# A minibinder against an ApeI dehydratase-like protein

The surface covered by the binder combines an exposed strand edge, one face of a helix, and loops rich in aromatic and aliphatic side chains. It belongs to an ApeI dehydratase-like domain-containing protein from Pseudomonadota, and the 72-residue minibinder meets it with a strand and two helices. All structures and outcomes described here are computed, not measured.

Target sequence: MNPLLPEVLAVRRKCNESDELDEREASARVVLDLHVPPALAHFPGHFPGLPILPGVVQIDWAVRLARLHLPGCCAGAFSALEGIKFQALVLPDARLELALFWNAAKDRLEFSYANGQRKYSTGRLVFGAAA

Starting design: QNPYEGARVEALFADKKMLEGYFVEINFSAKKQILIIDLTRGDEFIRIKYDLEKYANDPMVKSSRARISLFN

Structure prediction before any mutation:
């Protein structure tokens, strides 16, 4: 059985550098350290000779992990993708930092995938009120 | 129609453009059913705009709608 999800190696909260951490902001933010298993089911056929993680899978993982780690996140019906940028290819065995921010006032999830200075993807998903 | 097949077609297009050296930006409105894919490479800029309600029986439109529903 091939995995469909990344391995979550660590769950980290942001610490203040120069200002005190706002508790609402801390509960709305998380950084996940991820490992992309080479056996991931999304790799076969995509693409022969150069396996890459599909962009849509990166978005799906961000939503799933946000719902697990950010209280109240992403409960409404999906409404929009805003500024979803794919800037570098994610390869098998990659180690990623997934930063997630739930903006409850705007019903908006922000994500970024990075490793240090290397940026892989970023964007925003907008949700509506529950029907 | 399998909604994951449609999502794979749209992911394949965008991911293949990255292999060609493009940076890719995607915007989508579920209310308007408009998908915008912007491709940038050096001085090149290409905008592709899909109005997903326009062609109900077009296989590409149906596949794109299935891809969009994947994000719900």
């Amino acid at each position: 059985m091939n995995p469909l999800l990344p391995e979550v190696l660590a769950v980290r909260r942001k610490c203040n550098e120069s200002d005190e951490l706002d508790e609402r902001e801390a509960s709305a933010r998380v950084v996940l350290d991820l490992h992309v298993p080479p056996a991931l089911a999304h790799f076969p056929g995509h693409f022969p000779g150069l396996p890459i993680l599909p962009g849509v899978v990166q978005i799906d993982w961000a939503v799933r992990l946000a719902r697990l780690h950010l209280p109240g996140c992403c409960a409404g019906a999906f409404s929009a993708l805003e500024g979803i940028k794919f800037q570098a290819l994610v390869l098998p065995d990659a180690r990623l930092e997934l930063a997630l921010f739930w903006n409850a006032a705007k019903d908006r999830l922000e994500f970024s995938y990075a490793n240090g200075q290397r940026k892989y993807s970023t964007g925003r998903l907008v949700f509506g009120a529950a029907a | 129609q399998n909604p994951y097949e449609g999502a794979r077609v749209e992911a394949l297009f965008a991911d293949k453009k990255m292999l060609e050296g493009y940076f890719v930006e995607i915007n989508f409105s579920a209310k308007k059913q408009i998908l915008i894919i912007d491709l940038t490479r050096g001085d090149e800029f290409i905008r592709i705009k899909y109005d997903l309600e326009k062609y109900a029986n077009d296989p590409m439109v149906k596949s794109s709608r299935a891809r969009i529903s994947l994000f719900n």

Each trial mutates the current lead, meaning the best design so far, and is compared with it.

## The paired strands

The binder's first strand and the loop after it form backbone hydrogen bonds along the target from S79 to F86. Trial 1 makes the mutation F28Y in this strand, where phenylalanine rests against target F78 and L81 and pairs with the L81 backbone. The change is predicted to boost binding, and the variant becomes the current lead. Tyrosine keeps the same contacts, so they do not explain the gain.

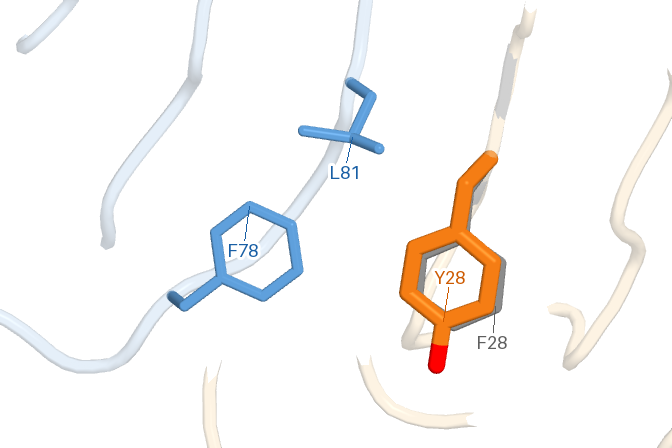
F28Y beside target F78 and L81, with the old side chain in gray, the new one in orange and target residues in blue. Throughout, dashed lines are the polar contacts of just the one model drawn; the text goes by what most predictions agree on, which may be fewer bonds.

Trial 2 combines F23E and A30K. Binder F23 touches target Q87, while A30 lies against target S79 and bonds to its backbone. Together the mutations are predicted to diminish binding sharply, and both are dropped. The variant cannot be placed reliably on the target. Trading a ring for a carboxylate may be responsible, but the two effects are not separated.

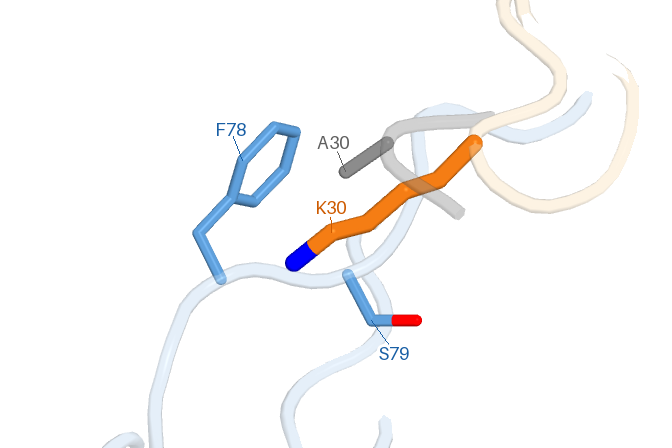
A30K near target F78 and S79, with the variant overlaid on the earlier pose.

Trial 3, Y28W, enlarges the ring that meets target F78 and L81. Predicted binding is greatly diminished, so tyrosine stays. Tryptophan keeps those contacts and reaches target A80, but the binder shifts, separating its L19 from target L89 and its F71 from target F78. The indole is probably too bulky to fit without disturbing packing elsewhere.

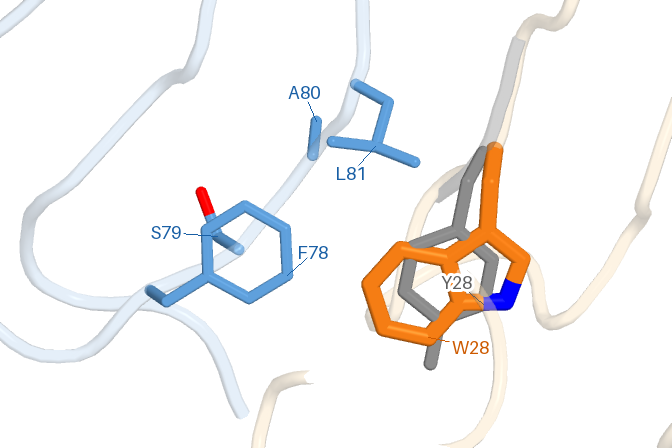
Y28W with target F78, S79, A80 and L81.

In trial 4, V24I lengthens a side chain that leans on target F86, at a position also paired with the F86 backbone. This is predicted to diminish binding severely and is not retained. The backbone bond survives, but the packing on F86 disappears, and binder L19 leaves target L89. The site seems to have little room for an extra carbon.

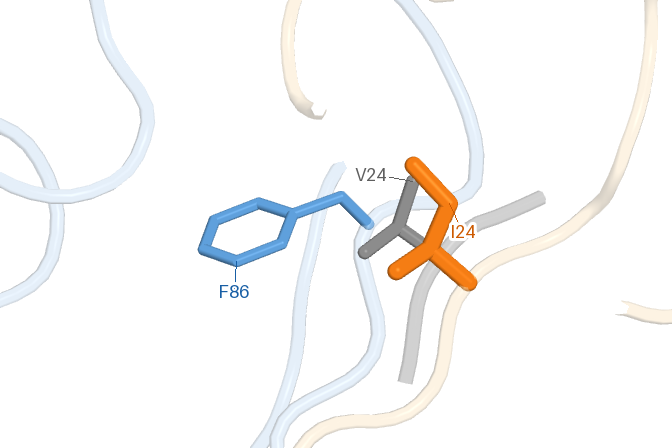
V24I beside target F86.

Trial 5 pairs Y28H, at the contact with target F78 and L81, with A30I, at the contact with target S79. Modelled binding is much diminished, leaving the current lead in place. No dependable binding arrangement emerges. Histidine may be too polar for its neighbours, or branched isoleucine may strain the loop, but the trial cannot distinguish these explanations.

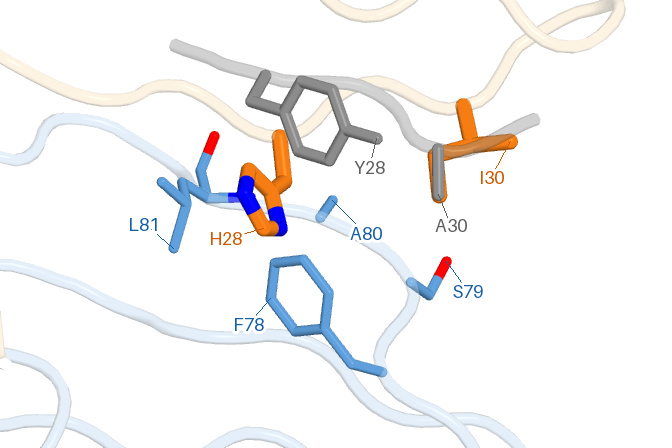
Y28H and A30I overlaid on the earlier pose, along target F78 to L81.

## The first helix and the target loops

Trial 6 introduces K16Q and M18K into the binder's first helix. K16 lies against target F47, and M18 nestles among target F86, Q87, A88 and L89. The pair is predicted to diminish binding strongly and is discarded. The variant's position is too uncertain to assign contacts, although placing a charge in methionine's largely nonpolar surroundings is a plausible cost.

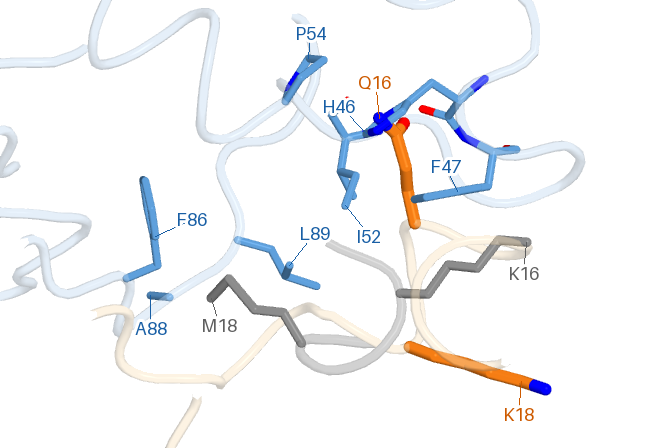
K16Q and M18K overlaid on the earlier pose, near target F47, F86, A88 and L89.

Trial 7 makes D15I and F71L. Binder D15 hydrogen-bonds to target H46 and the G55 backbone while touching H46, F47 and P54. Binder F71, in the second helix, spans target I59, D60, V63, F78 and L125. Expected binding diminishes steeply, and neither mutation is kept. Isoleucine meets target F47, I52 and L89 without hydrogen bonds, and leucine retains only target F78. Binder K16 and L19 also lose loop contacts. Either substitution could account for the decline.

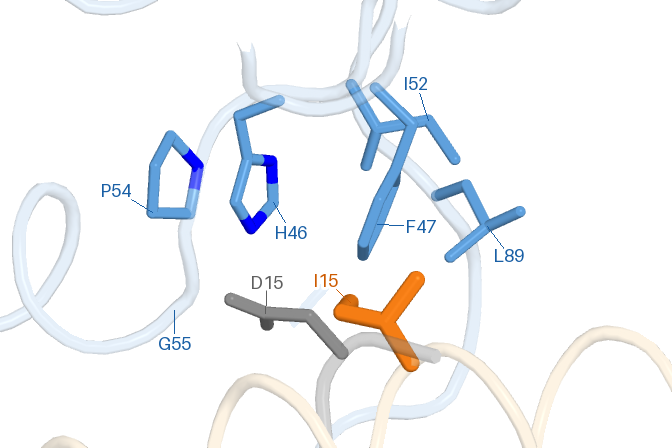
D15I among target H46, F47, I52, P54, G55 and L89.

Trial 8 tests D15I alone, again replacing the partner of target H46 and G55. It is predicted to diminish binding by a wide margin, so aspartate remains. Isoleucine once more touches target F47, I52 and L89. This mutation is therefore sufficient for a large loss, probably because nonpolar packing cannot compensate for leaving two polar target groups without their partner.

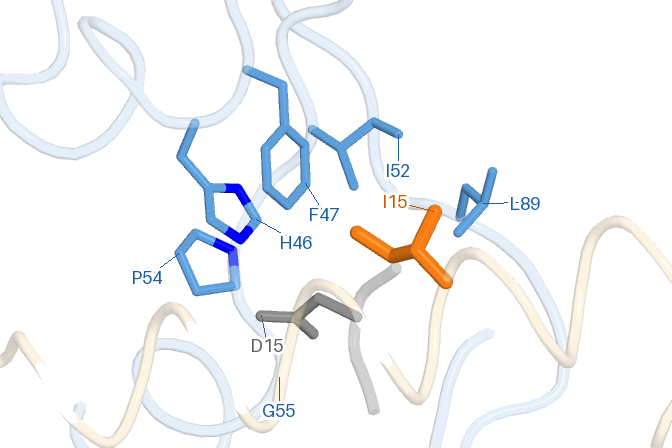
D15I with target H46, G55 and neighbouring F47, I52, P54 and L89.

## The second helix and the hydrophobic face

Trial 9 makes R67F in the binder's second helix, where arginine has no persistent target contact. The mutation is predicted to boost binding and joins the current lead. Phenylalanine settles against target V56, I59 and L81, and binder I68 gains target F78, amid other contacts gained and lost. The ring likely helps by covering nonpolar surface between the target's helix and strand.

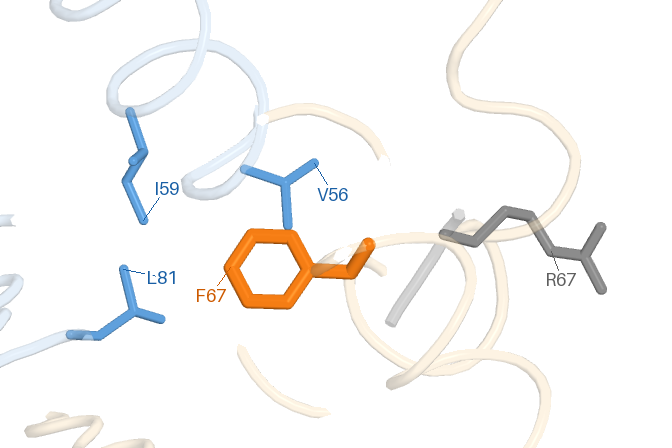
R67F near target V56, I59 and L81, with the old binder overlaid on the new pose.

Trial 10 combines Y28F and S64F. Binder Y28 now touches target F78, A80 and L81, whereas S64 has no stable partner. Predicted binding receives a boost, and both mutations carry forward. F28 keeps target F78 and L81, and F64 also reaches L81. Binder I26 regains target F86 and N72 bonds to the target F78 backbone, though some packing elsewhere lapses. Fuller burial of L81 may explain the gain, but neither mutation can be credited alone.

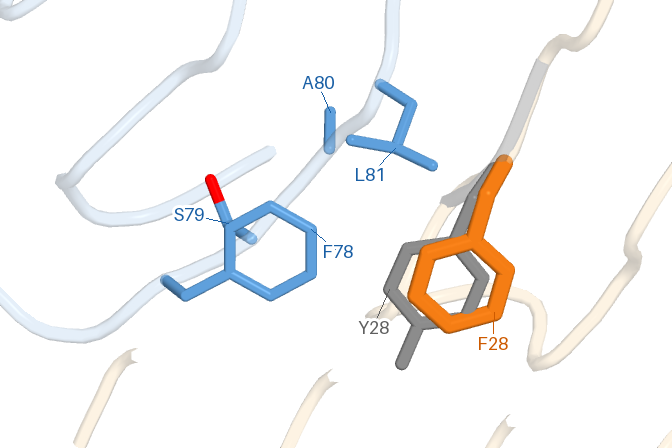
Y28F beside target F78, S79, A80 and L81.

## The loop contacts and the interface rim

Trial 11, F23L, replaces the binder ring resting on target Q87. The substitution is predicted to diminish binding and is set aside. Leucine touches target F86 instead, while binder D15 loses its hydrogen bond to target H46 and its packing against H46 and F47. The ring may help hold the first helix in position against these loops.

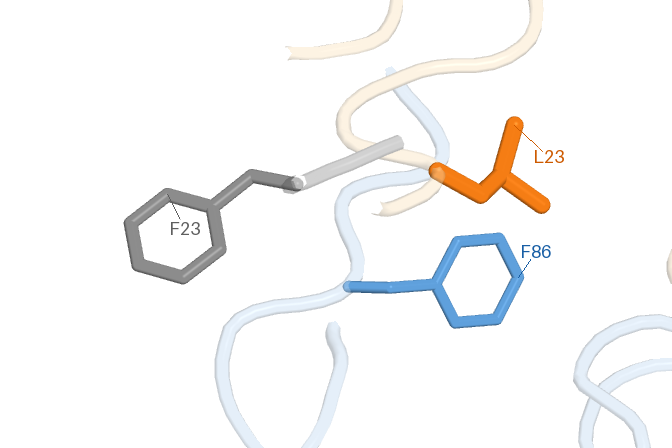
F23L near target F86, with the old binder overlaid on the new pose.

In trial 12, Y4I alters a binder loop residue with no consistent target contact in the current lead. Predicted binding is essentially unchanged, and tyrosine is kept. Isoleucine reaches target H42, V57 and D60, which suggests that added contact on this partly polar patch is worth little.

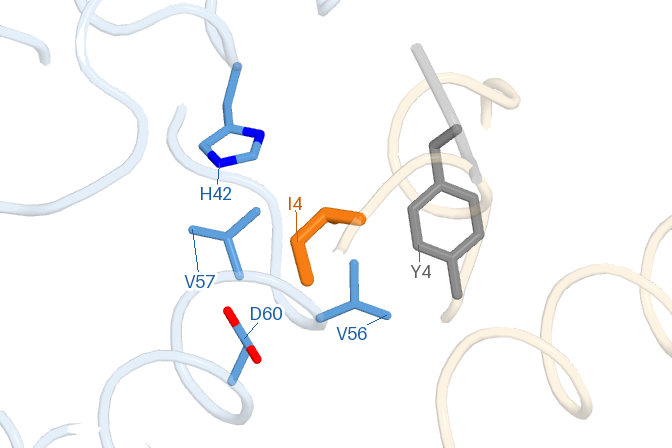
Y4I near target H42, V56, V57 and D60, with the old binder overlaid on the new pose.

Trial 13 applies D15E to the partner of target H46 and G55, and K16E to the residue lying on target F47. Computed binding holds level, and the current lead stands. E15 preserves both hydrogen bonds, and E16 still touches F47. The carboxylate at binder position 15 thus appears to matter more than side-chain length.

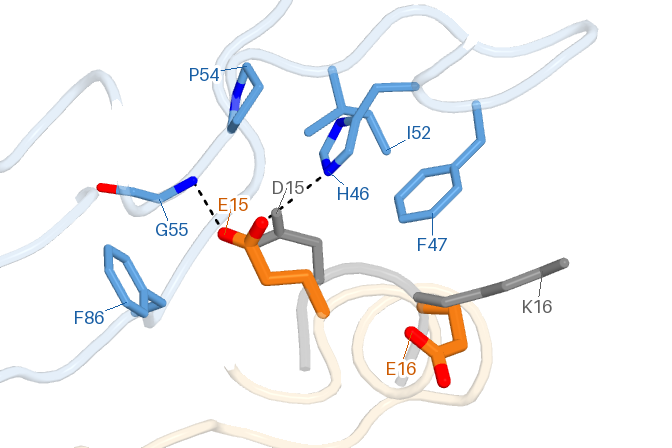
D15E and K16E with target H46, F47, P54 and G55.

Trial 14 makes E10L and A14V in the first helix. Binder E10 touches target F47, while A14 makes no lasting contact. The combination is predicted to boost binding and becomes the current lead. L10 meets target V56, and V14 meets target F86. Binder L12 and L70 gain target F47 and D60, respectively, although N72 loses its hydrogen bond. Better hydrophobic coverage is the likely reason, with each mutation's share unresolved.

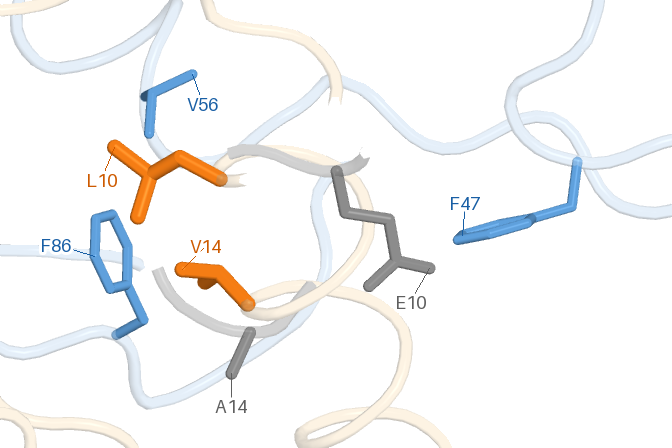
E10L and A14V with target F47, V56 and F86.

## Side chains along the strand edge

Trial 15 joins I26A with F28Y. Binder I26 pairs with the target I84 backbone and touches F86, while F28 sits against target F78 and L81. Little change in binding is predicted, and neither is adopted. Alanine gives up F86 but keeps the backbone bond, and tyrosine preserves the ring's contacts. Position 26 may act mainly through its backbone, although opposing effects could also cancel.

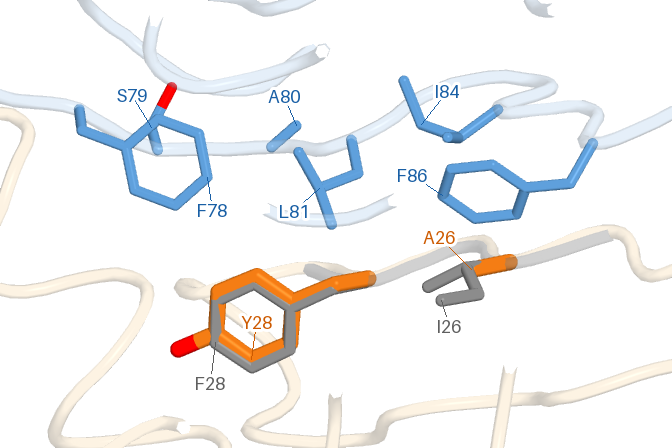
I26A and F28Y beside target F78, L81, I84 and F86.

Trial 16 makes E25D, where glutamate touches target G83 and K85, and A30R, where alanine adjoins target S79. Modelled binding stays about the same, so the current lead is retained. D25 forms a salt bridge with K85, and R30 adds a hydrogen bond to the target F78 backbone. These polar interactions may only repay the cost of displacing water.

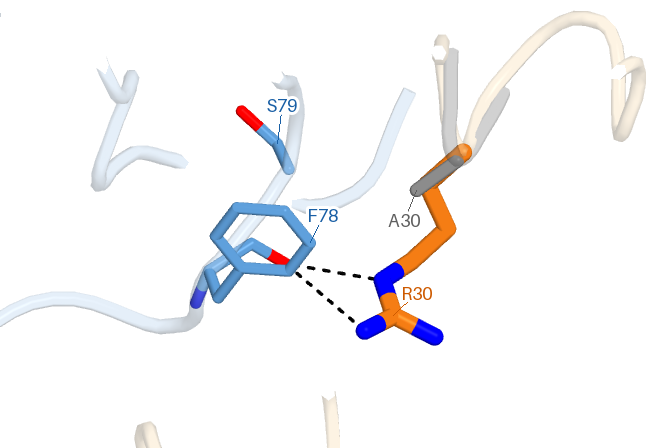
A30R beside target F78 and S79.

Trial 17 combines M18Q, at the contact with target F86 through L89, and A30K, next to target S79. Binding is predicted to be roughly unaffected, and the pair is not carried forward. Glutamine retains F86 and L89, and lysine preserves the S79 contacts. This tolerance points toward F23E as the problem in trial 2, although the surrounding design differs.

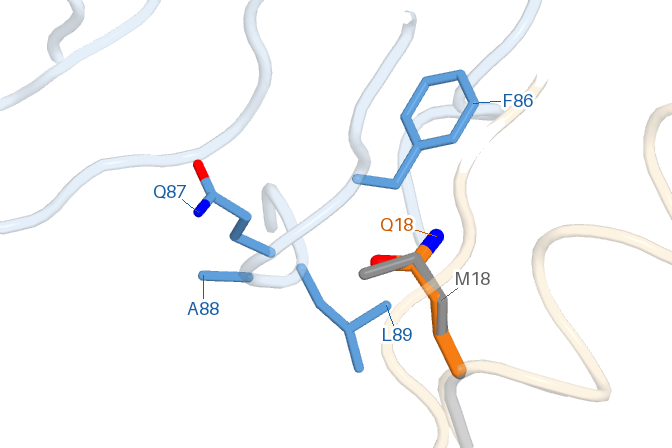
M18Q with target F86, Q87, A88 and L89.

## The interface as a whole

The best design overall comes from trial 14. It differs from the start by E10L, A14V, S64F and R67F, which together are predicted to boost binding greatly, and its interface is modelled with confidence.

Final design: QNPYEGARVLALFVDKKMLEGYFVEINFSAKKQILIIDLTRGDEFIRIKYDLEKYANDPMVKSFRAFISLFN

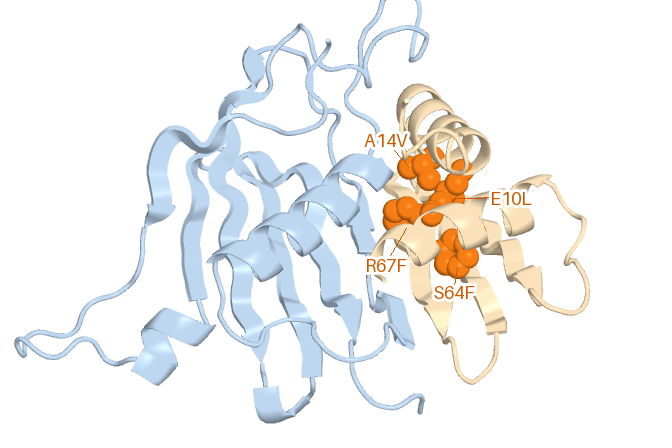
The final complex, with the target in pale blue, the binder in pale orange and side chains that differ from the start as orange spheres.

The predictions favor a binder that pairs a strand with the target's edge from S79 to F86 and flanks it with hydrophobic helices. In the binder's second helix, phenylalanine at 67 covers target V56 and I59, accompanied by rings at 64 and 71. In the first, leucine at 10 and valine at 14 are favored as a pair, while position 15 calls for aspartate or glutamate to hydrogen-bond with target H46 and G55.

Along the binder's strand, the preferred side chains are phenylalanine at 23, valine at 24, and phenylalanine or tyrosine at 28. Extra polar contacts at 25 and 30 bring no evident predicted benefit. The changes to avoid are added bulk at 24, tryptophan at 28, loss of the ring at 23, a hydrophobic replacement at 15 and, less certainly, a positive charge at 18.